Shaping a minibinder against a DUF551 domain-containing protein

The target, a DUF551 domain-containing protein or one domain of it: MIHEARHKMSDGFGIDWISVDERLPESKEGQWSKDVIALSDSGDVFKLAFMGGYWQRTQAFIDSGATKVTHWMPLIYPDD

The starting binder, 72 residues long: SNDLAGSSPRVRSLMREAMRTAFAFQKGEKGMTKAKALSRLRRLASELSKQPAASDSAREIVESFIRIVKAA

This is the structural model for those sequences.
């Protein structure tokens, strides 16, 4: 029984904004993570991936004036 | 890829409002009921669909917020 997150995460609200200082998206070495919802220091949200200490720096991210990602959460897809 | 590059101020504002709505619901802010949050998020998704500058990524984010609030 490894790897399975507890059904009752930190808050039980169904939304789990994760601080980059606490946990980063999983990625295999040399590969981008799954896309996530990233909250930046500019107060904007983006769909970004993470790889080896680096957040994807899309043109939207640069244009927003953001300098870093502060929090992230998984994208939630239909339950099918 | 994230298509918010060159996003209009309108799209940016809609996305910020969506994020703040989802966050207010998560924090249990007084007056932010599940029904109110869903209604607001669905309105924002509809407004976003009218924006030529809105990316698929932007729409996908708002839909994720709706799914999270709906399931709560």
């Amino acid at each position: 029984m490894i790897h399975e997150a507890r059904h009752k995460m930190s808050d039980g609200f169904g939304i789990d904004w994760i601080s980059v200082d606490e946990r980063l998206p999983e990625s295999k070495e040399g590969q981008w993570s799954k896309d996530v919802i990233a909250l930046s220091d500019s107060g904007d949200v983006f769909k970004l991936a993470f790889m080896g200490g680096y957040w994807q720096r899309t043109q939207a991210f640069i244009d927003s004036g953001a300098t870093k990602v502060t929090h992230w959460m998984p994208l939630i897809y239909p339950d099918d | 890829s994230n298509d918010l590059a060159g996003s209009s101020p309108r799209v940016r504002s809609l996305m910020r409002e969506a994020m703040r709505t989802a966050f207010a619901f998560q924090k249990g802010e007084k007056g932010m009921t599940k029904a109110k949050a869903l209604s607001r998020l669905r309105r924002l998704a509809s407004e976003l669909s009218k924006q030529p500058a809105a990316s698929d990524s932007a729409r996908e984010i708002v839909e994720s917020f709706i799914r999270i609030v709906k399931a709560a």

The target's site is a hydrophobic patch that includes Ile15, Trp17, Ile37, Val45, Met73 and Ile76, bordered by the charged Asp44 and Lys47. The binder covers it with helices 1 and 3. All structures and changes in binding here are computed, not measured. Mutations are always in the binder, and each mutant is built on and compared with the current lead, at first the starting design.

Binder Arg16 bonds to target Ser42 and Asp44, binder Arg67 lies along target Ile76 to Pro78, and binder Ala72 grazes target Phe13. Is binding impaired by R16Y, R67W and A72Y together? Yes, it is predicted to be impaired. The binder shifts, and the new rings meet target Gly43, Pro78 and Met9, respectively. Losing the arginines' salt bridge and original hydrogen bonds may be the cost, but no mutation can be singled out.

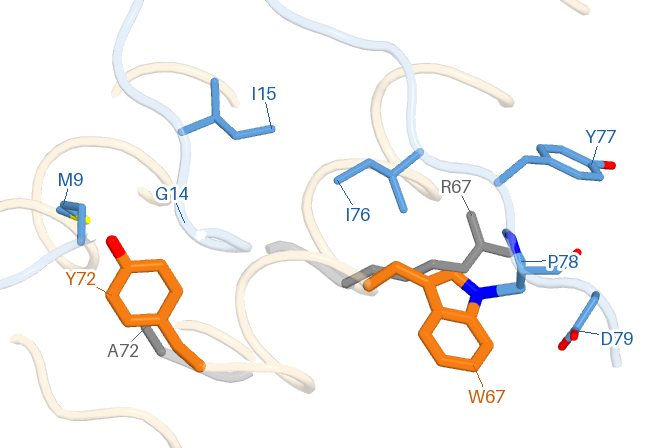
R67W and A72Y near target Met9, Ile76 and Pro78, with old side chains gray, new ones orange and target residues blue. In every panel, a dashed line is a polar contact in that particular model; only those that persist from model to model count as bonds in the text.

Ile68, in binder helix 3, rests against target Ile15, Met73 and Ile76. Does I68W reduce how well the binder holds on? No, the modelled hold is about the same, and the current lead stays. Tryptophan trades target Ile76 for Phe13 and bonds to the Ile15 backbone, while binder Gln26 loses its own bond there. Gains and losses seem to cancel.

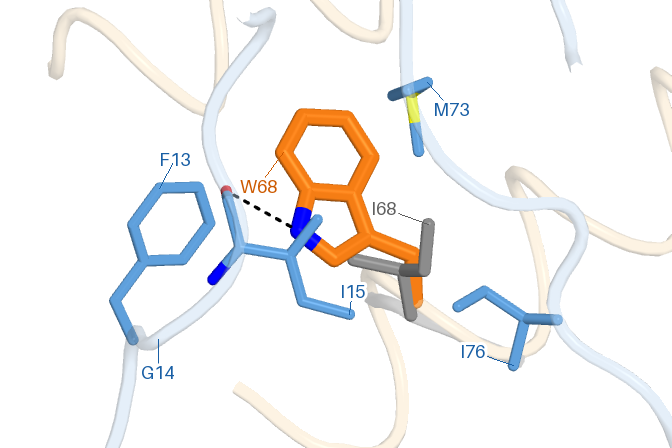
I68W among target Phe13, Ile15, Met73 and Ile76.

Phe25, in binder helix 1, only brushes target Phe13. Any binding penalty from F25I? None; the prediction is a bonus, and this mutant becomes the current lead. Isoleucine nestles against target Gly12, Phe13 and Ile15, and binder Gln26 moves its hydrogen bond to the backbone of target Trp17. The smaller, branched side chain probably fits this loop better.

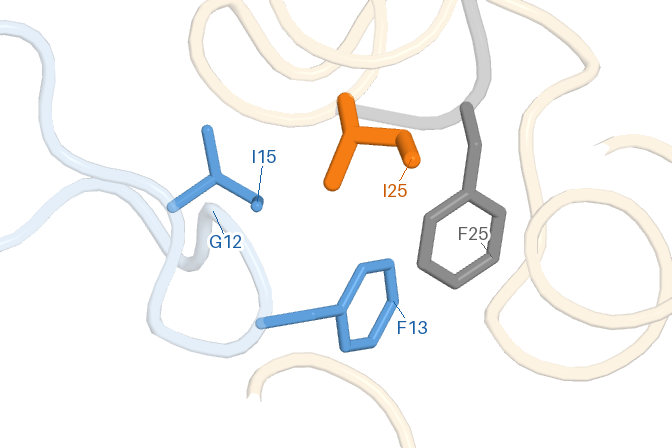
F25I beside target Gly12, Phe13 and Ile15.

Ile61, in binder helix 3, sits on the target's strand residues Ile37, Val45 and Phe46. Would I61M tighten or loosen the grip? Loosen it greatly, the prediction says. Methionine keeps those partners and adds target Lys47, so local contacts do not explain the drop. Its flexibility may seat the helix less well, since contacts with target Phe13 to Ile15 are lost farther along.

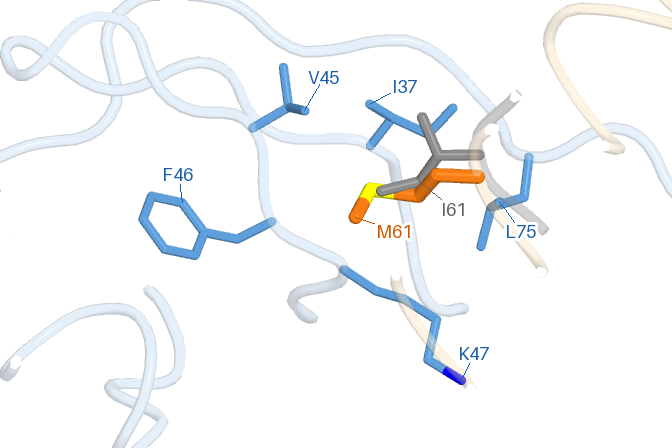
I61M with target Ile37, Val45, Phe46 and Lys47.

Ser64, in binder helix 3, touches target Leu75 and hydrogen-bonds to the Ile76 backbone. Is binding impaired by S64F? Yes, predicted binding is badly impaired. The ring reaches target Ile37, Met73 and Leu75 to Tyr77, but the hydrogen bond goes and the binder shifts, pulling its Ile25 off target Phe13 and Ile15. In this setting, the bulk seems to cost contacts elsewhere.

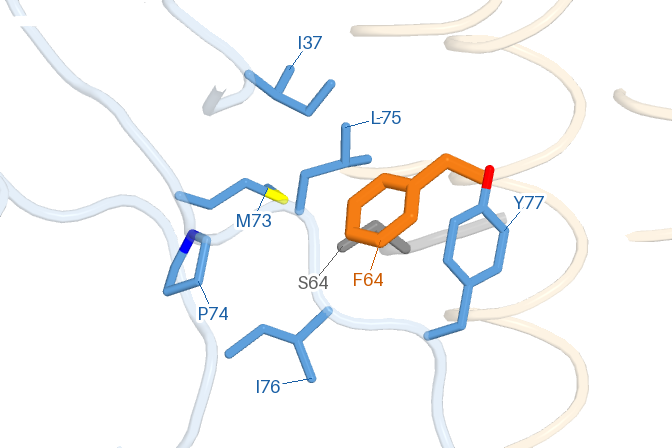
S64F amid target Ile37, Met73, Leu75, Ile76 and Tyr77.

Gln26, in binder helix 1, lies along target Ile15 to Trp17 and bonds to the Trp17 backbone. Does Q26K weaken the binder's hold? No, the computed hold becomes firmer, making this the current lead. Lysine leans on target Asp16, and a shift brings binder Met19 onto target Trp17 and binder Phe23 and Ile68 onto target Met73. That packing may help, as may a positive charge near an acid, though no salt bridge appears.

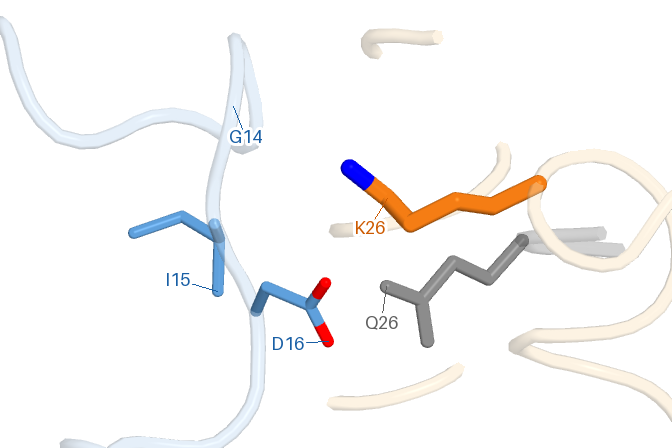
Q26K near target Gly14, Ile15 and Asp16, with the old binder laid onto the new pose.

With Lys26 in place, binder Ser64 still bonds to the backbone of target Ile76. Any binding penalty from S64F now? Yes, a predicted penalty. Phenylalanine spreads over target Ile15, Ile37 and Leu75 to Tyr77, but the hydrogen bond is lost, and binder Ile61 and Ile68 leave target Val45 and Met73, respectively. The ring apparently gains at its neighbours' expense here.

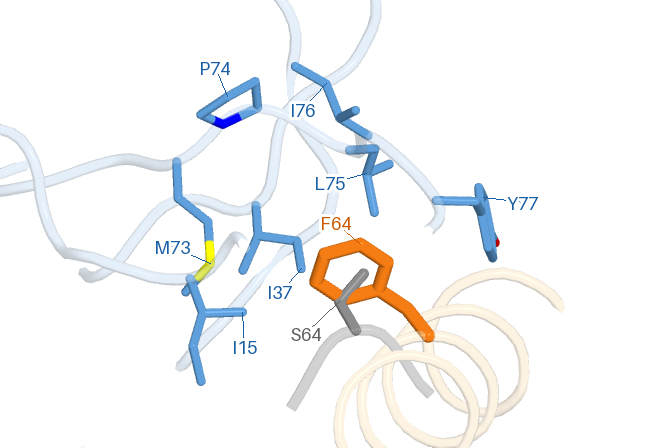
S64F with target Ile15, Ile37, Leu75, Ile76 and Tyr77.

Arg16, in binder helix 1, forms a salt bridge with target Asp44 and bonds to the Ser42 backbone. Would R16K tighten or loosen the grip? Neither, by the prediction, so arginine stays. Lysine keeps the salt bridge without the backbone bond, suggesting that charge is what matters here.

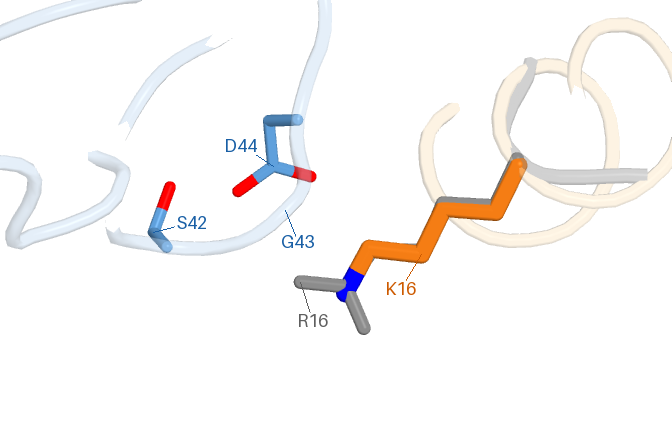
R16K beside target Ser42, Gly43 and Asp44.

Binder Leu4, in a loop, touches target Gln59; binder Phe23 meets target Trp17 and Met73; and binder Lys26 meets target Asp16. Is binding impaired by L4I, F23Y and K26Q? Yes, modelled binding is impaired. In a shifted pose, isoleucine only skims target Ala60 and tyrosine target Trp17, while glutamine returns to target Ile15 and Trp17. Undoing the helpful Q26K may contribute, but the effects cannot be separated.

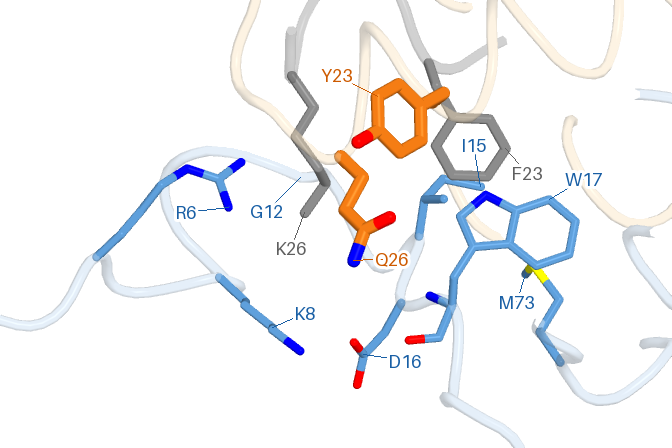
K26Q and F23Y near target Ile15, Asp16, Trp17 and Met73.

Glu60, in binder helix 3, forms a salt bridge with target Lys47. Does E60N reduce how well the binder holds on? Yes, the predicted hold is sharply reduced. Asparagine hardly reaches target Lys47 or Tyr77. Shorter and uncharged, it probably offers nothing in place of the bridge.

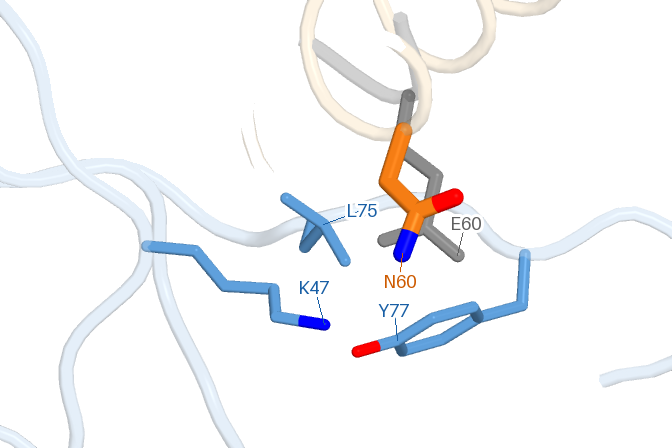
E60N with target Lys47, Leu75 and Tyr77.

Binder Gly6 grazes target Ala60 and Ser64, binder Arg12 bonds to target Asp44 and Ser64, and binder Ala71 touches target Gly12. Any binding penalty from G6D, R12H and A71S? Yes, a computed penalty. The binder docks differently, with histidine on target Trp17 and Leu39 and no lasting partner for the aspartate or serine. Losing the arginine's salt bridge may unmoor helix 1, though that mutation is not isolated.

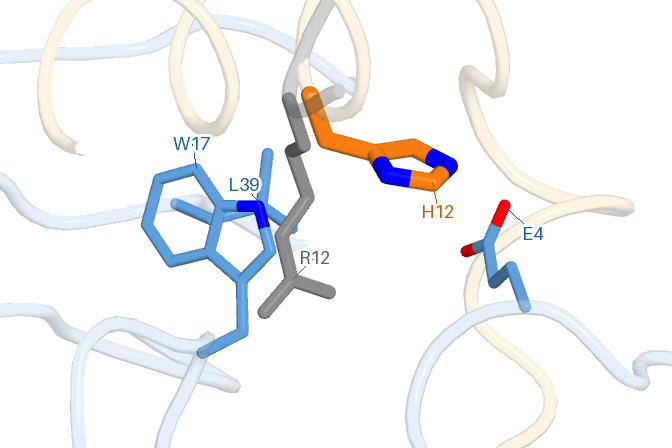
R12H near target Glu4, Trp17 and Leu39, with the old binder laid onto the new pose.

Phe23, in binder helix 1, presses on target Trp17 and Met73. Would F23I tighten or loosen the grip? It is predicted to loosen it a great deal. Isoleucine scarcely meets target Trp17, and as the pose shifts, binder Met19 loses that partner too. A flat ring likely spans a gap that the shorter side chain cannot.

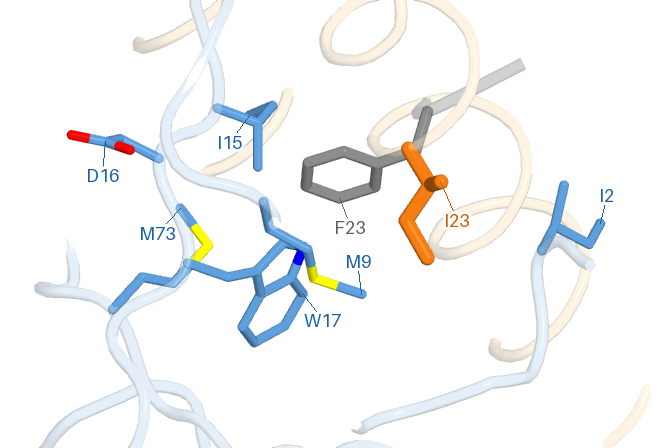
F23I among target Ile15, Trp17 and Met73.

Binder Glu60 remains paired with target Lys47. Is binding impaired by E60G? Yes, severely, in the prediction. Glycine only brushes target Leu75, and binder Ile61 slips off target Val45. As with asparagine, failure to engage the lysine is the likely cause, and glycine may also destabilize the helix.

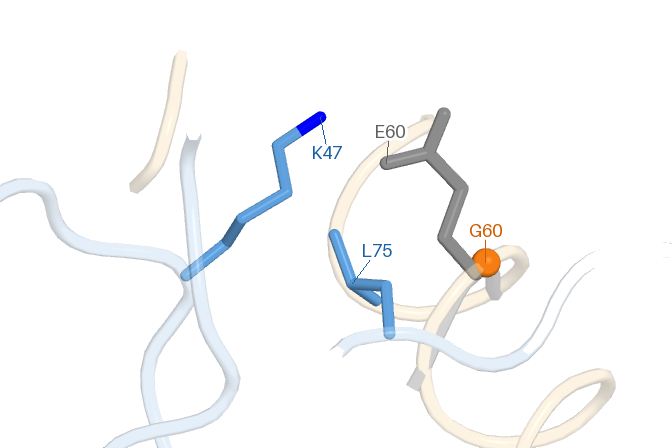
E60G beside target Lys47 and Leu75.

Phe65, in binder helix 3, makes only glancing contact with target Ile37 and Met73. Does F65E lessen the hold on the target? Yes, the modelled hold is far weaker. The binder adopts another pose, with glutamate just grazing target Leu75. The ring may support the binder's own fold, and a charge is probably unwelcome beside this hydrophobic patch.

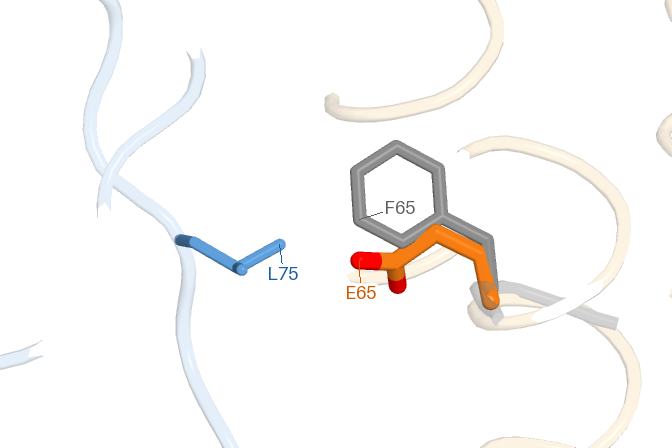
F65E near target Leu75, with the old binder laid onto the new pose.

Binder Ile25 now has no stable partner on the target, binder Glu60 pairs with target Lys47, and binder Ser64 bonds to target Ile76. Any binding penalty from I25H, E60Q and S64F? None; it is a predicted bonus, and all three pass into the current lead. Histidine skims target Phe13. Glutamine hydrogen-bonds to target Lys47 and, through its own backbone, to Tyr77. Phenylalanine covers target Ile15, Ile37, Met73 and Leu75 to Tyr77, and a shift lets binder Ser7 bond to target Ala60 and Asp63. Since S64F alone hurts, its companions probably permit a pose that suits the ring, though their shares are unknown. Glutamine also has the reach that asparagine and glycine lack.

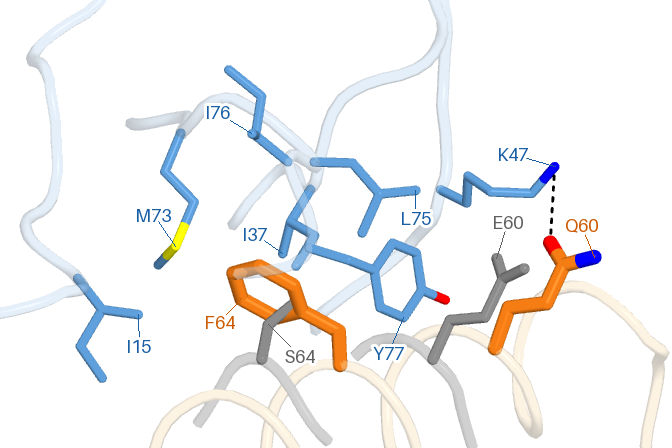
S64F and E60Q with target Ile15, Ile37, Lys47, Met73 and Tyr77.

Binder Met15 rests on target Val45, binder Ile68 on target Gly14, Ile15 and Pro78, and binder Ala72 on target Phe13. Would M15F, I68E and A72L tighten or loosen the grip? Loosen it drastically, by the prediction. The mutant cannot be placed reliably, so its contacts are unknown. A charge in the nonpolar surroundings of binder position 68 is one suspect, and crowding at 15 another.

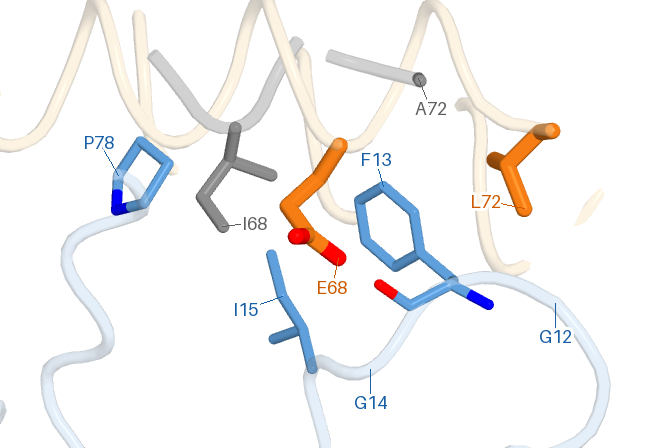
I68E and A72L with target Phe13, Gly14, Ile15 and Pro78.

Asp3, in the binder's opening loop, lightly brushes target Gln56, Thr58 and Gln59. Is binding impaired by D3W? Yes, computed binding is heavily impaired. No trustworthy pose emerges. A small acid has become a bulky aromatic, but such faint contacts do not explain so large a loss.

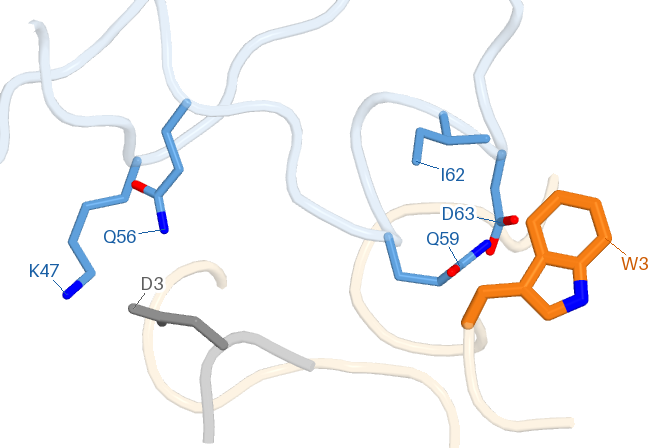
D3W near target Gln56, Gln59 and Asp63, with the mutant laid onto the earlier design's pose.

Met15, in binder helix 1, lies against target Val45. Does M15I reduce how well the binder holds on? Yes, the expected hold is much reduced. Isoleucine still touches that valine, but the binder shifts: its Ser7 loses the bonds to target Ala60 and Asp63, and its Met19 leaves target Leu39. Branching near the backbone may disturb how the helix sits.

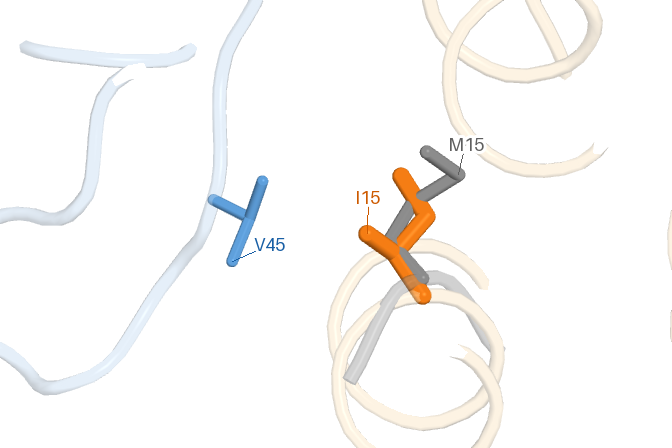
M15I beside target Val45.

Binder Phe23 now contacts target Ile15, Trp17 and Met73. Any binding penalty from F23W? Yes, a penalty is predicted. Tryptophan keeps target Trp17 and Met73 but trades Ile15 for Glu4, while binder Gln60 loses its bond to target Tyr77 and binder Ile68 leaves target Pro78. The larger ring seems to unsettle helix 3.

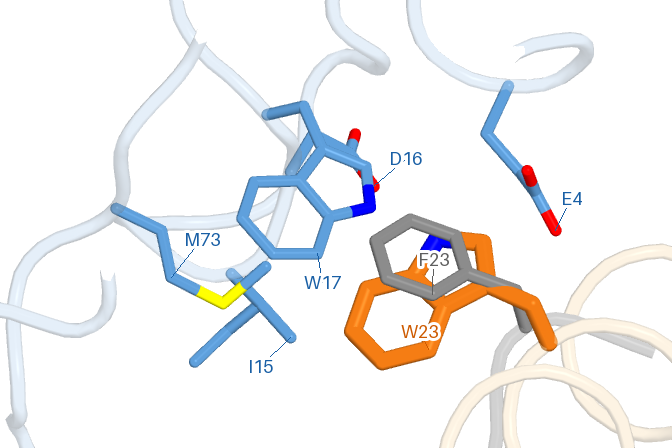
F23W among target Glu4, Ile15, Trp17 and Met73.

The best design overall carries F25H, Q26K, E60Q and S64F. It is predicted to bind far better than the start, with a confidently modelled interface.

Its sequence: SNDLAGSSPRVRSLMREAMRTAFAHKKGEKGMTKAKALSRLRRLASELSKQPAASDSARQIVEFFIRIVKAA

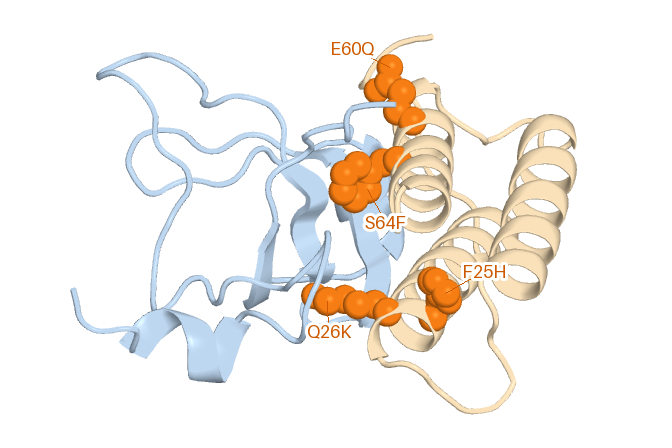
The whole final complex, with the target pale blue, the binder pale orange and side chains that differ from the start as orange spheres.

The predictions favor a closely fitted hydrophobic centre. On binder helix 1, that means methionines at 15 and 19 over target Val45, and phenylalanine at 23 against target Ile15, Trp17 and Met73. On helix 3, it means isoleucine at 61 on the target's strands and a nonpolar residue at 68 by target Ile15. Phenylalanine at binder position 64 covers much of the patch, but is favored only alongside His25 and Gln60.

At the rim, the predictions favor positive side chains at binder positions 12 and 16 for target Asp44, lysine over glutamine at 26, and a polar side chain at 60 long enough to reach target Lys47. In the binder, they disfavor shortening residue 60, resizing Phe23, putting an acid at 65 or tryptophan at 3, and even the mild-looking exchanges of methionine and isoleucine at 15 and 61.